Substitutions in a nanobody against a YwbE family protein

This site on a YwbE family protein mixes small nonpolar residues and exposed backbone with acidic and basic side chains, spread over strands and loops. A nanobody has to cover the nonpolar surface without leaving the polar groups short of partners. All structures and effects on binding described here come from a structure prediction model, not from experiments.

Target sequence: MDGRHRKEIQPGMAVAIVLKKDQRTGRRTEGIVRDLLTKAPYHSRGIKVRLEDGQVGRVQASAEAGPETAEPAGEPGTENR

Starting nanobody: QVQLVESGGALVQPGGSLRLSCAASGFTSSIDNMRWYRQAPGKEREWVAGINKSTGFTSYEDSVEGRFTISRDDARNTVYLQMNSLKPEDTAVYYCAAAVRLRGGRYETYWGQGTQVTVSS

The predicted pose of the binder on its target:
Amino acid sequence: MDGRHRKEIQPGMAVAIVLKKDQRTGRRTEGIVRDLLTKAPYHSRGIKVRLEDGQVGRVQASAEAGPETAEPAGEPGTENR
Amino acid sequence: QVQLVESGGALVQPGGSLRLSCAASGFTSSIDNMRWYRQAPGKEREWVAGINKSTGFTSYEDSVEGRFTISRDDARNTVYLQMNSLKPEDTAVYYCAAAVRLRGGRYETYWGQGTQVTVSS
């Protein structure tokens, strides 16, 4: 998700935001969404949210990473030659 | 090690009520929030409700607000979804999800396996 659609962002979701002070650099801050401040269904610069720690900024990406390295279920030695 | 288990799904008539549970086990760190999602056949998974443990905030998707209530039992590490005035369009597999803060400031989302709710006359 790209942070521009309100329906993709929910309270409790981990996100990366850009704080107002960081808009020129694009520096990202991660946190948990407390509530959504943008009421419109879309914003081209990202939906504005408030994090649980009180910081406010526009969402740029999900920060929820699943386990990337779940081991393959395959057995050693079953490879074709 | 880490599990979320949903339960409480059933077949009910329109206007009926159900209470879903999401029990968390194997978590060694704080679970600050839990969310309910649902997915009807042939549709995208959609968010239904969320609760934040640290702030106490609850939130709901518009079509369920006033009918569904999310709550938490900290002693049991369980989240509930009380569903009242059920409608056929509430028919779906209901999933719970939890974001967990990992060391290093990253987050990971765990999903349950789902519980089927069917609303039909």

Numbering runs sequentially along each chain and follows no antibody scheme. Residues belong to the nanobody unless marked as the target's. Each round modifies the baseline, meaning the best design so far.

1. Y107→R + E108→N changes CDR3, where Y107 lies against target A14, G31 and I32 and shares a backbone hydrogen bond with target A65, which E108 grazes. The modelled interaction gets weaker, and the baseline stays. The variant cannot be placed reliably. Lost aromatic packing is a plausible cause, though the two substitutions are not separated.

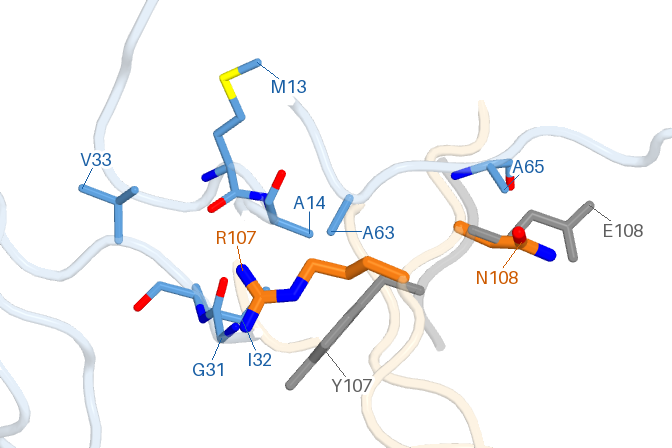
Y107→R + E108→N on the earlier pose near target A14, I32 and A65, with old side chains gray, new ones orange and target residues blue. Here and below, any dashes link polar atoms that lie close in one sampled model; the text goes by what most predictions agree on, which may be fewer bonds.

2. R101→S replaces a CDR3 arginine that has no consistent target contact. By the model, the variant is less likely to bind, so it is dropped. Its position on the target is uncertain, and no lost contact explains why.

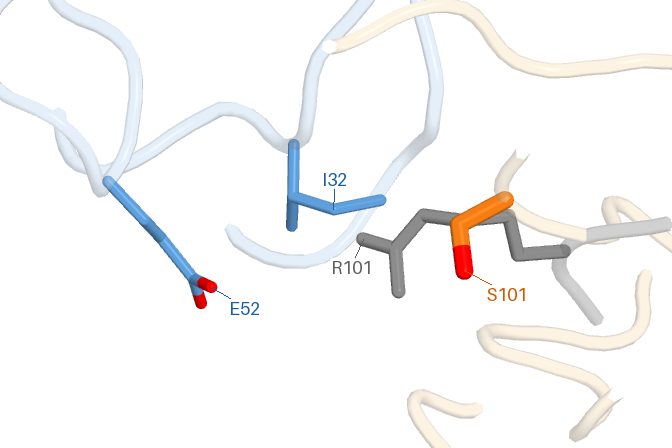
R101→S with target I32 and E52.

3. S59→I enlarges a CDR2 serine resting on target P11. This is expected to reduce affinity and is not kept. No dependable binding arrangement emerges, perhaps because a branched side chain crowds the proline.

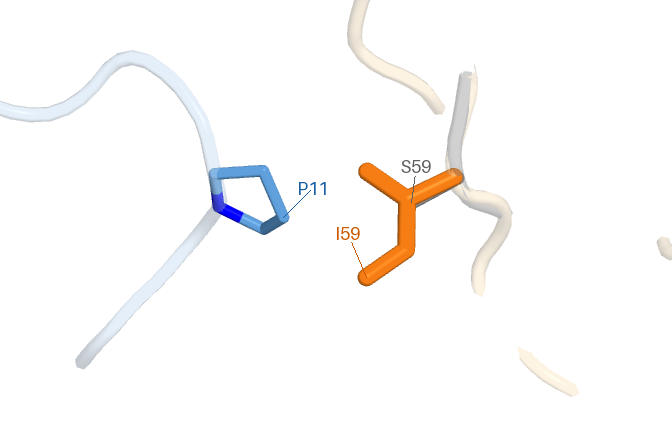
S59→I on the earlier pose, beside target P11.

4. R35→L replaces a CDR1 arginine that covers target G12 and M13 and forms a salt bridge with target E64. The predicted interaction weakens, so R35 stays. The model gives no reliable placement, possibly because leucine lacks both the reach and the charge of arginine.

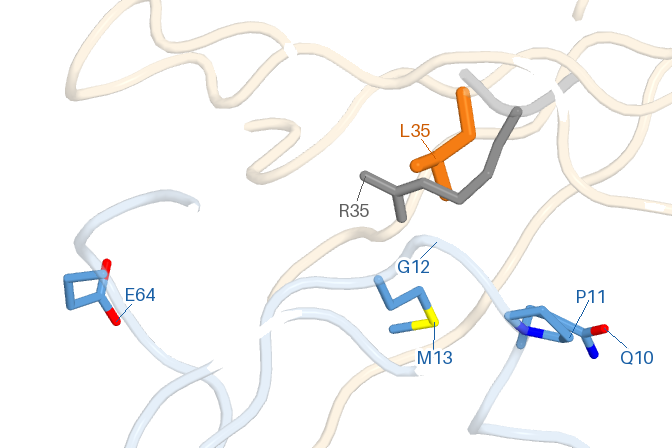
R35→L with target G12, M13 and E64.

5. N52→H alters a CDR2 asparagine that sits against target E52 and hydrogen-bonds to it. Binding becomes less likely in the model, and the baseline holds. The new contacts are uncertain, but the rigid ring may fit this spot poorly.

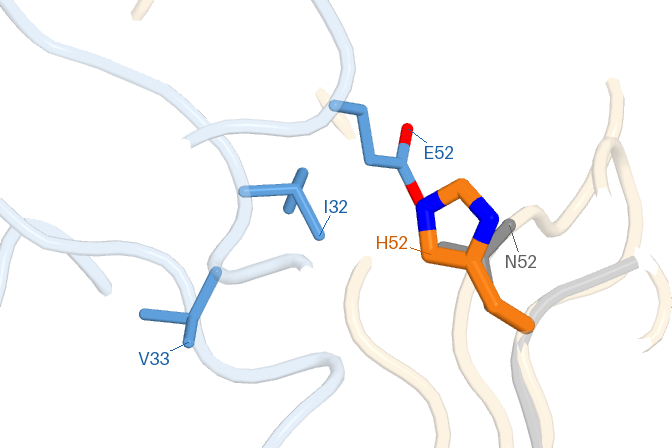
N52→H on the earlier pose, near target I32, V33 and E52.

6. R106→H changes a CDR3 residue that only brushes target E30. Predicted affinity is about the same, and R106 is retained. The nanobody shifts, but histidine makes the same marginal contact, suggesting that this side chain contributes little.

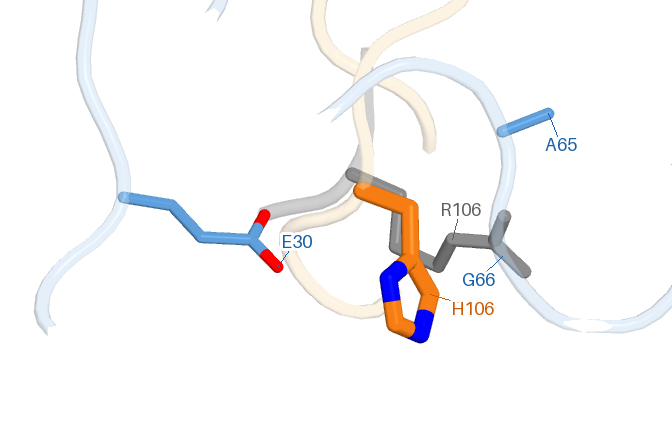
R106→H with target E30, A65 and G66.

7. D32→K + A99→L combines CDR1 and CDR3 substitutions. D32 sits near the similarly charged target E52, while A99 scarcely reaches target G12, I32 and E64. The modelled interaction gets much stronger, making this the baseline. In a shifted pose, K32 lies against target I32, L99 contacts target A14, I32 and E64, and N52 loses its packing against target E52. Relief of charge repulsion and fuller coverage of the nonpolar strand surface probably help, but their shares are unknown.

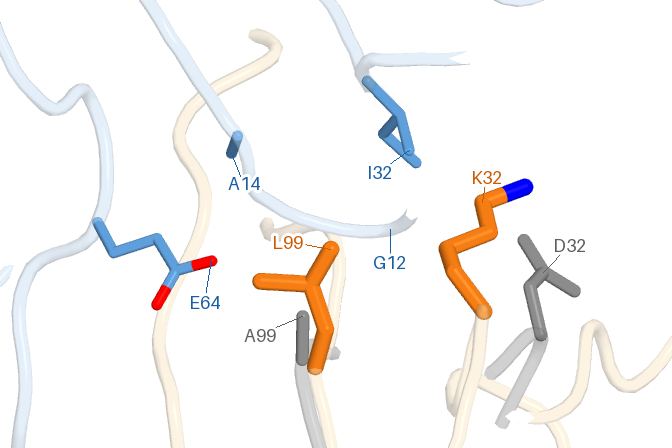
D32→K + A99→L near target A14, I32 and E64, with the old binder laid onto the new pose.

8. N52→L + E108→Y replaces the hydrogen-bond partner of target E52 and a glutamate skimming target A65, G66 and P67. The pair is expected to enhance affinity and is carried forward. L52 now rests against target E52, and Y108 against target A65 and A70. An aromatic ring plausibly suits this alanine-rich loop better than a carboxylate, and the N52 hydrogen bond appears dispensable here.

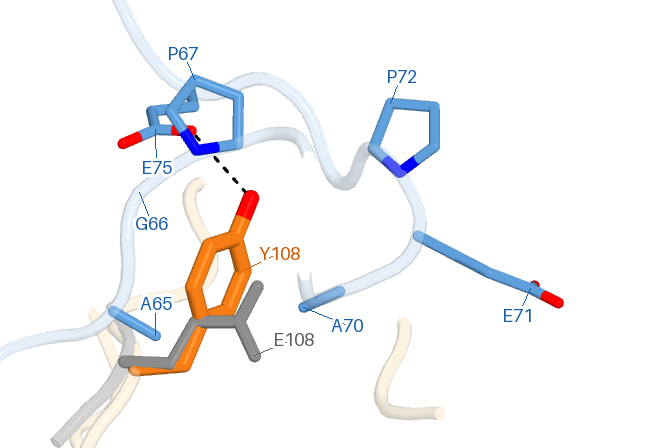
E108→Y near target A65, P67 and A70, with the old binder laid onto the new pose.

9. L99→A + Y108→V shrinks the leucine covering target A14, I32 and E64 and the tyrosine covering target A65 and A70. By the model, binding is far less likely, and both are discarded. The nanobody sits differently, with A99 just grazing target G12 and V108 making no lasting contact. Losing bulk at both patches is the likely cause.

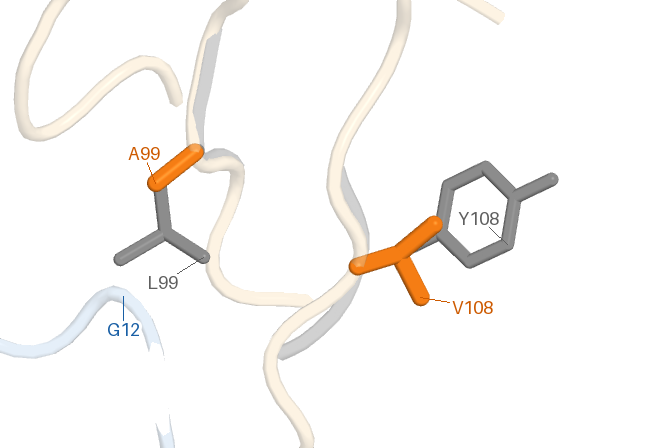
L99→A + Y108→V with target G12, the old binder laid onto the new pose.

10. L99→N + Y108→F again replaces the residues on the target's A14/I32/E64 and A65/A70 patches. The computed interaction gets much weaker, leaving the baseline unchanged. N99 hydrogen-bonds to target E64, F108 contacts target A65, T69 and A70, and the shifted pose adds contacts elsewhere. Since the ring still packs, suspicion falls on the lost nonpolar contact at position 99, although that substitution is not isolated.

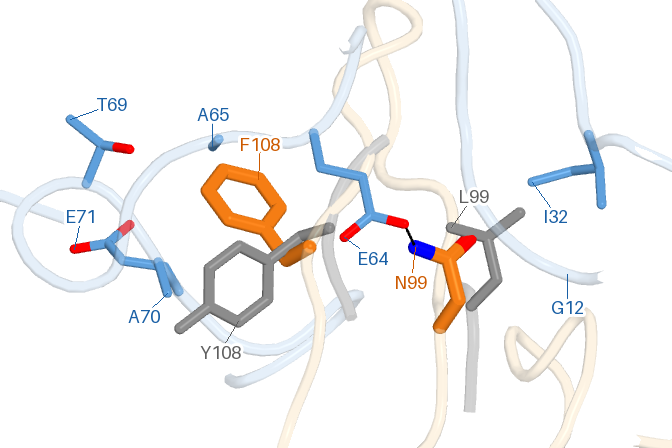
L99→N + Y108→F with target I32, E64, A65 and A70.

11. T55→D + F57→Y + R103→G spans CDR2 and CDR3. F57 leans on target R34, while T55 and R103 have no steady partner in this baseline. Predicted affinity rises, and all three join the baseline. D55 forms a salt bridge with target R34, and Y57 keeps the ring contact. As the pose adjusts, S54 hydrogen-bonds to target E52 and S59 meets target P11. The new charge pair is an attractive explanation, but it cannot take sole credit.

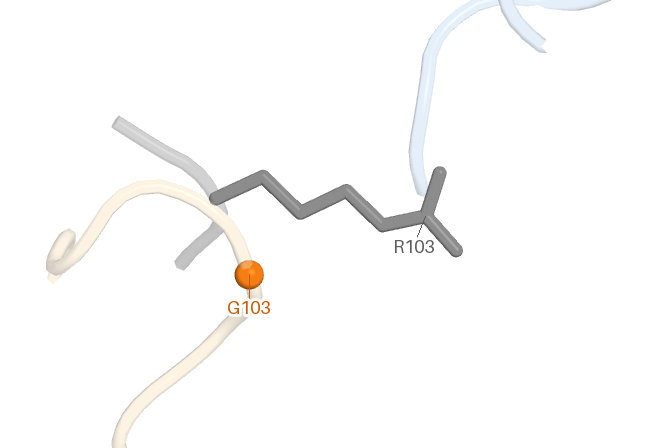
R103→G, with no target residue near enough to draw.

12. R101→L puts a nonpolar residue in place of an arginine that still lacks a consistent target contact. The modelled interaction weakens sharply, so R101 stays. Leucine finds no partner either. The pose moves, Y37 loses its hydrogen bond to target Q10 and Y107 leaves target E64, although R35 gains polar contacts. Together with round 2, this suggests an indirect role for R101, perhaps in loop shape or overall charge.

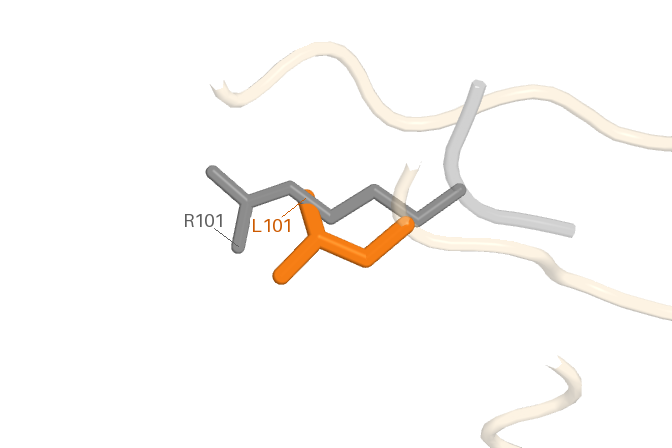
R101→L, with no target residue near enough to draw.

13. N33→S + L102→G shortens two side chains. N33 in CDR1 touches target G12 and hydrogen-bonds to its backbone, while L102 in CDR3 has no regular contact. Expected affinity is essentially unchanged, and neither is adopted. S33 preserves both interactions. With a shift in pose, R35 gains target M13 and a salt bridge to target E64, and L52 reaches target R34, but Y107 loses target E64. These changes may cancel.

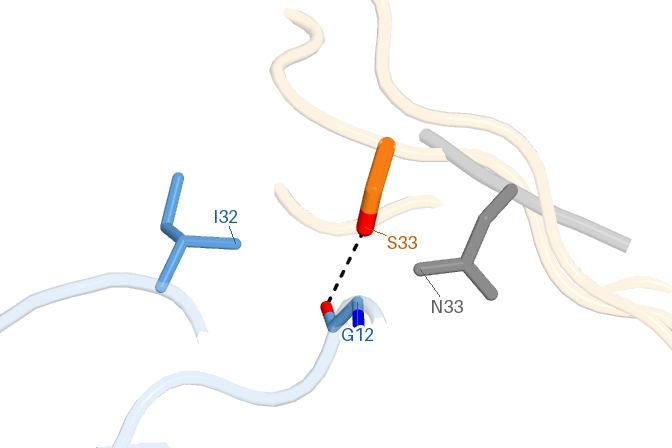
N33→S with target G12 and I32.

14. N33→S + L99→A trims the partner of target G12 and the leucine on target A14, I32 and E64. The model finds binding about as likely as before, so the baseline stands. S33 keeps the backbone hydrogen bond, while A99 hardly reaches the target. R35 and L52 gain the same contacts as in round 13, which may compensate for the lost packing.

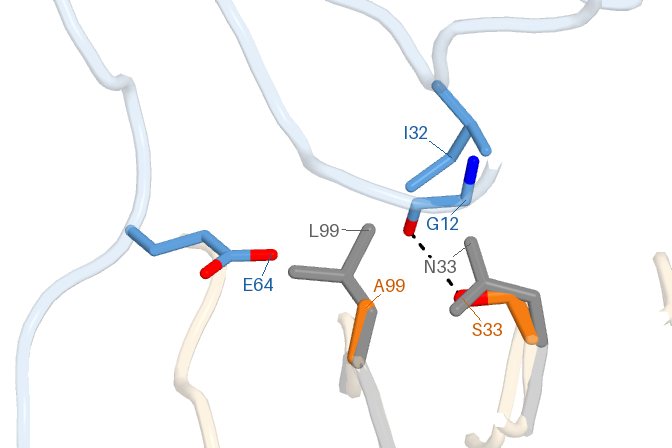
N33→S + L99→A near target G12, I32 and E64, with the old binder laid onto the new pose.

15. Y57→R + L99→M exchanges the ring on target R34 and the leucine on target A14, I32 and E64. A large drop in affinity is predicted, and the pair is rejected. R57 still touches target R34 and forms a salt bridge with target D35, but it puts two positive charges close together. M99 keeps target I32 and E64 while missing target A14. Repulsion, poorer packing or both could be responsible.

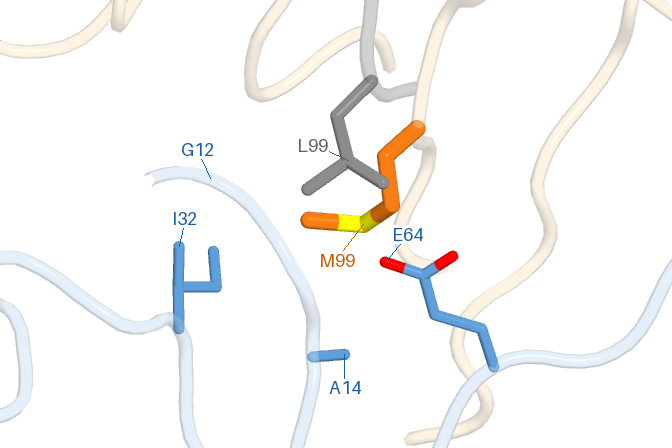
L99→M with target A14, I32 and E64.

16. N33→S alone changes the residue hydrogen-bonded to the backbone of target G12. The modelled interaction gets stronger, and this becomes the baseline. Serine keeps that bond, while the shifted pose brings R35 against target M13, Y37 against target Q10 and L52 against target R34. A shorter side chain may let its neighbours settle closer. In hindsight, L102→G and L99→A each appear to cancel this benefit in rounds 13 and 14.

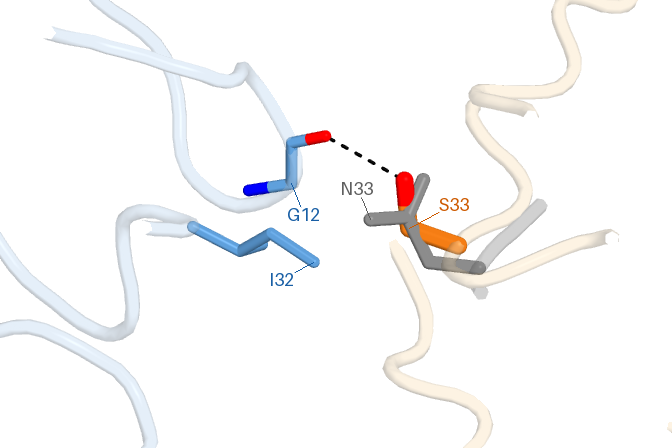
N33→S beside target G12 and I32.

17. S54→A + Y57→I removes a hydroxyl bonded to target E52 and the ring lying on target R34. This is expected to reduce affinity and is not carried forward. A54 only grazes target E52, while I57 still contacts target R34. The altered pose puts D55 near target E52 and takes Y108 off target A70. The missing hydrogen bond and the approach of two acids may both contribute.

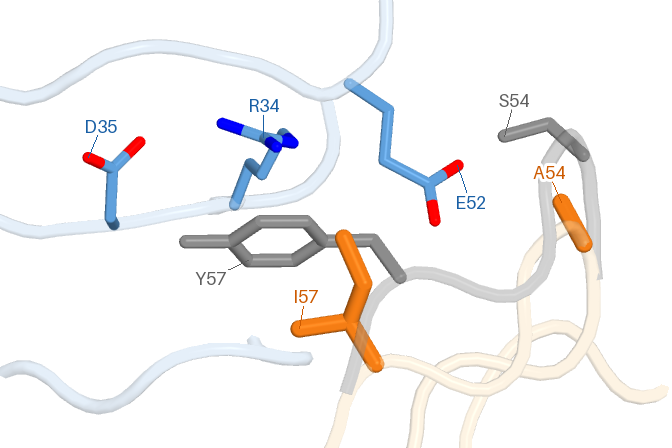
S54→A + Y57→I with target R34, D35 and E52.

18. R35→I + L52→V + G103→T replaces the arginine on target G12 and M13, the leucine on target R34 and a glycine brushing target G77. The variant is far less likely to bind, by the model, and is dropped. All three new residues make only glancing contacts, Y37 loses target Q10 and Y108 loses target A70. Shorter side chains at 35 and 52 probably cannot span the gap, consistent with round 4 for R35.

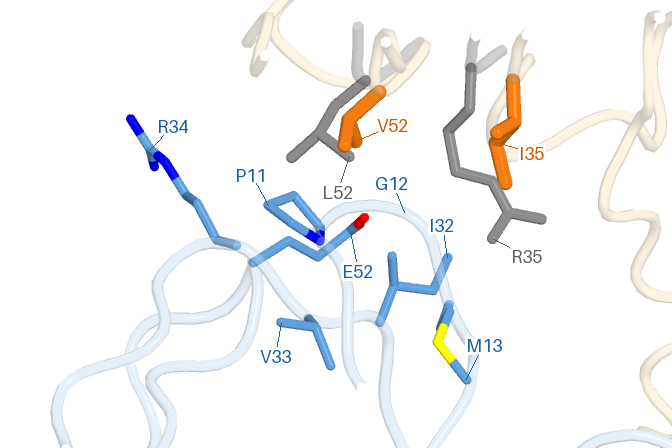
R35→I + L52→V with target G12, M13, R34 and E52.

19. D55→N + Y110→L neutralizes the salt-bridge partner of target R34 and replaces a CDR3 tyrosine skimming target P72. Predicted affinity holds about level, and the baseline is kept. N55 just reaches target E52, and L110 has no stable contact. L52 gains target E52 and R106 hydrogen-bonds to the backbone of target E64, while Y108 leaves target A70. The salt bridge seems either modest in value or offset by these gains.

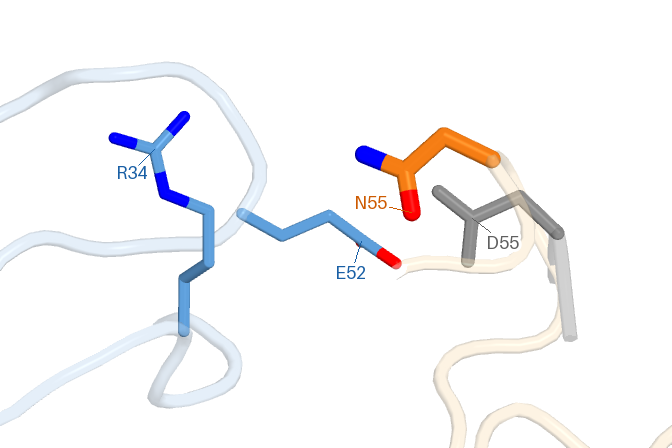
D55→N with target R34 and E52.

The best design is the baseline from round 16, carrying D32→K + N33→S + N52→L + T55→D + F57→Y + A99→L + R103→G + E108→Y. Its modelled interaction is much stronger than that of the starting nanobody, and its interface is predicted with confidence.

Final nanobody: QVQLVESGGALVQPGGSLRLSCAASGFTSSIKSMRWYRQAPGKEREWVAGILKSDGYTSYEDSVEGRFTISRDDARNTVYLQMNSLKPEDTAVYYCAALVRLGGGRYYTYWGQGTQVTVSS

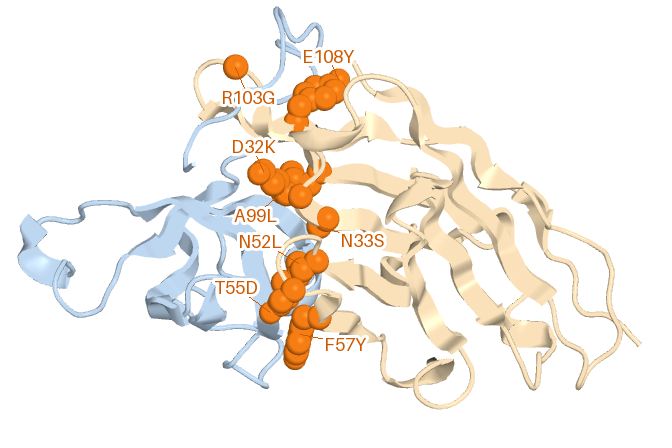
The whole final complex, with the target pale blue, the nanobody pale orange and side chains that differ from the start as orange spheres.

The predictions favor nonpolar coverage of target A14 and I32 by L99 and Y107, with Y107 also pairing its backbone with target A65. They favor aromatic Y108 against target A70, and lysine over aspartate at position 32, although these preferences come from combined substitutions. Along target Q10 to M13, they favor a small hydrogen-bonding residue at 33, long R35 and small S59, supported by framework Y37 and W47. Around target R34 and E52, the preferred set is L52, the hydroxyl of S54 and aromatic Y57, while the D55 salt bridge looks optional.

The predictions argue against small or polar residues at 99, shorter nonpolar ones at 35, and like charges beside target R34 or E52. They also favor keeping R101, and probably L102, even though neither makes a steady contact with the target.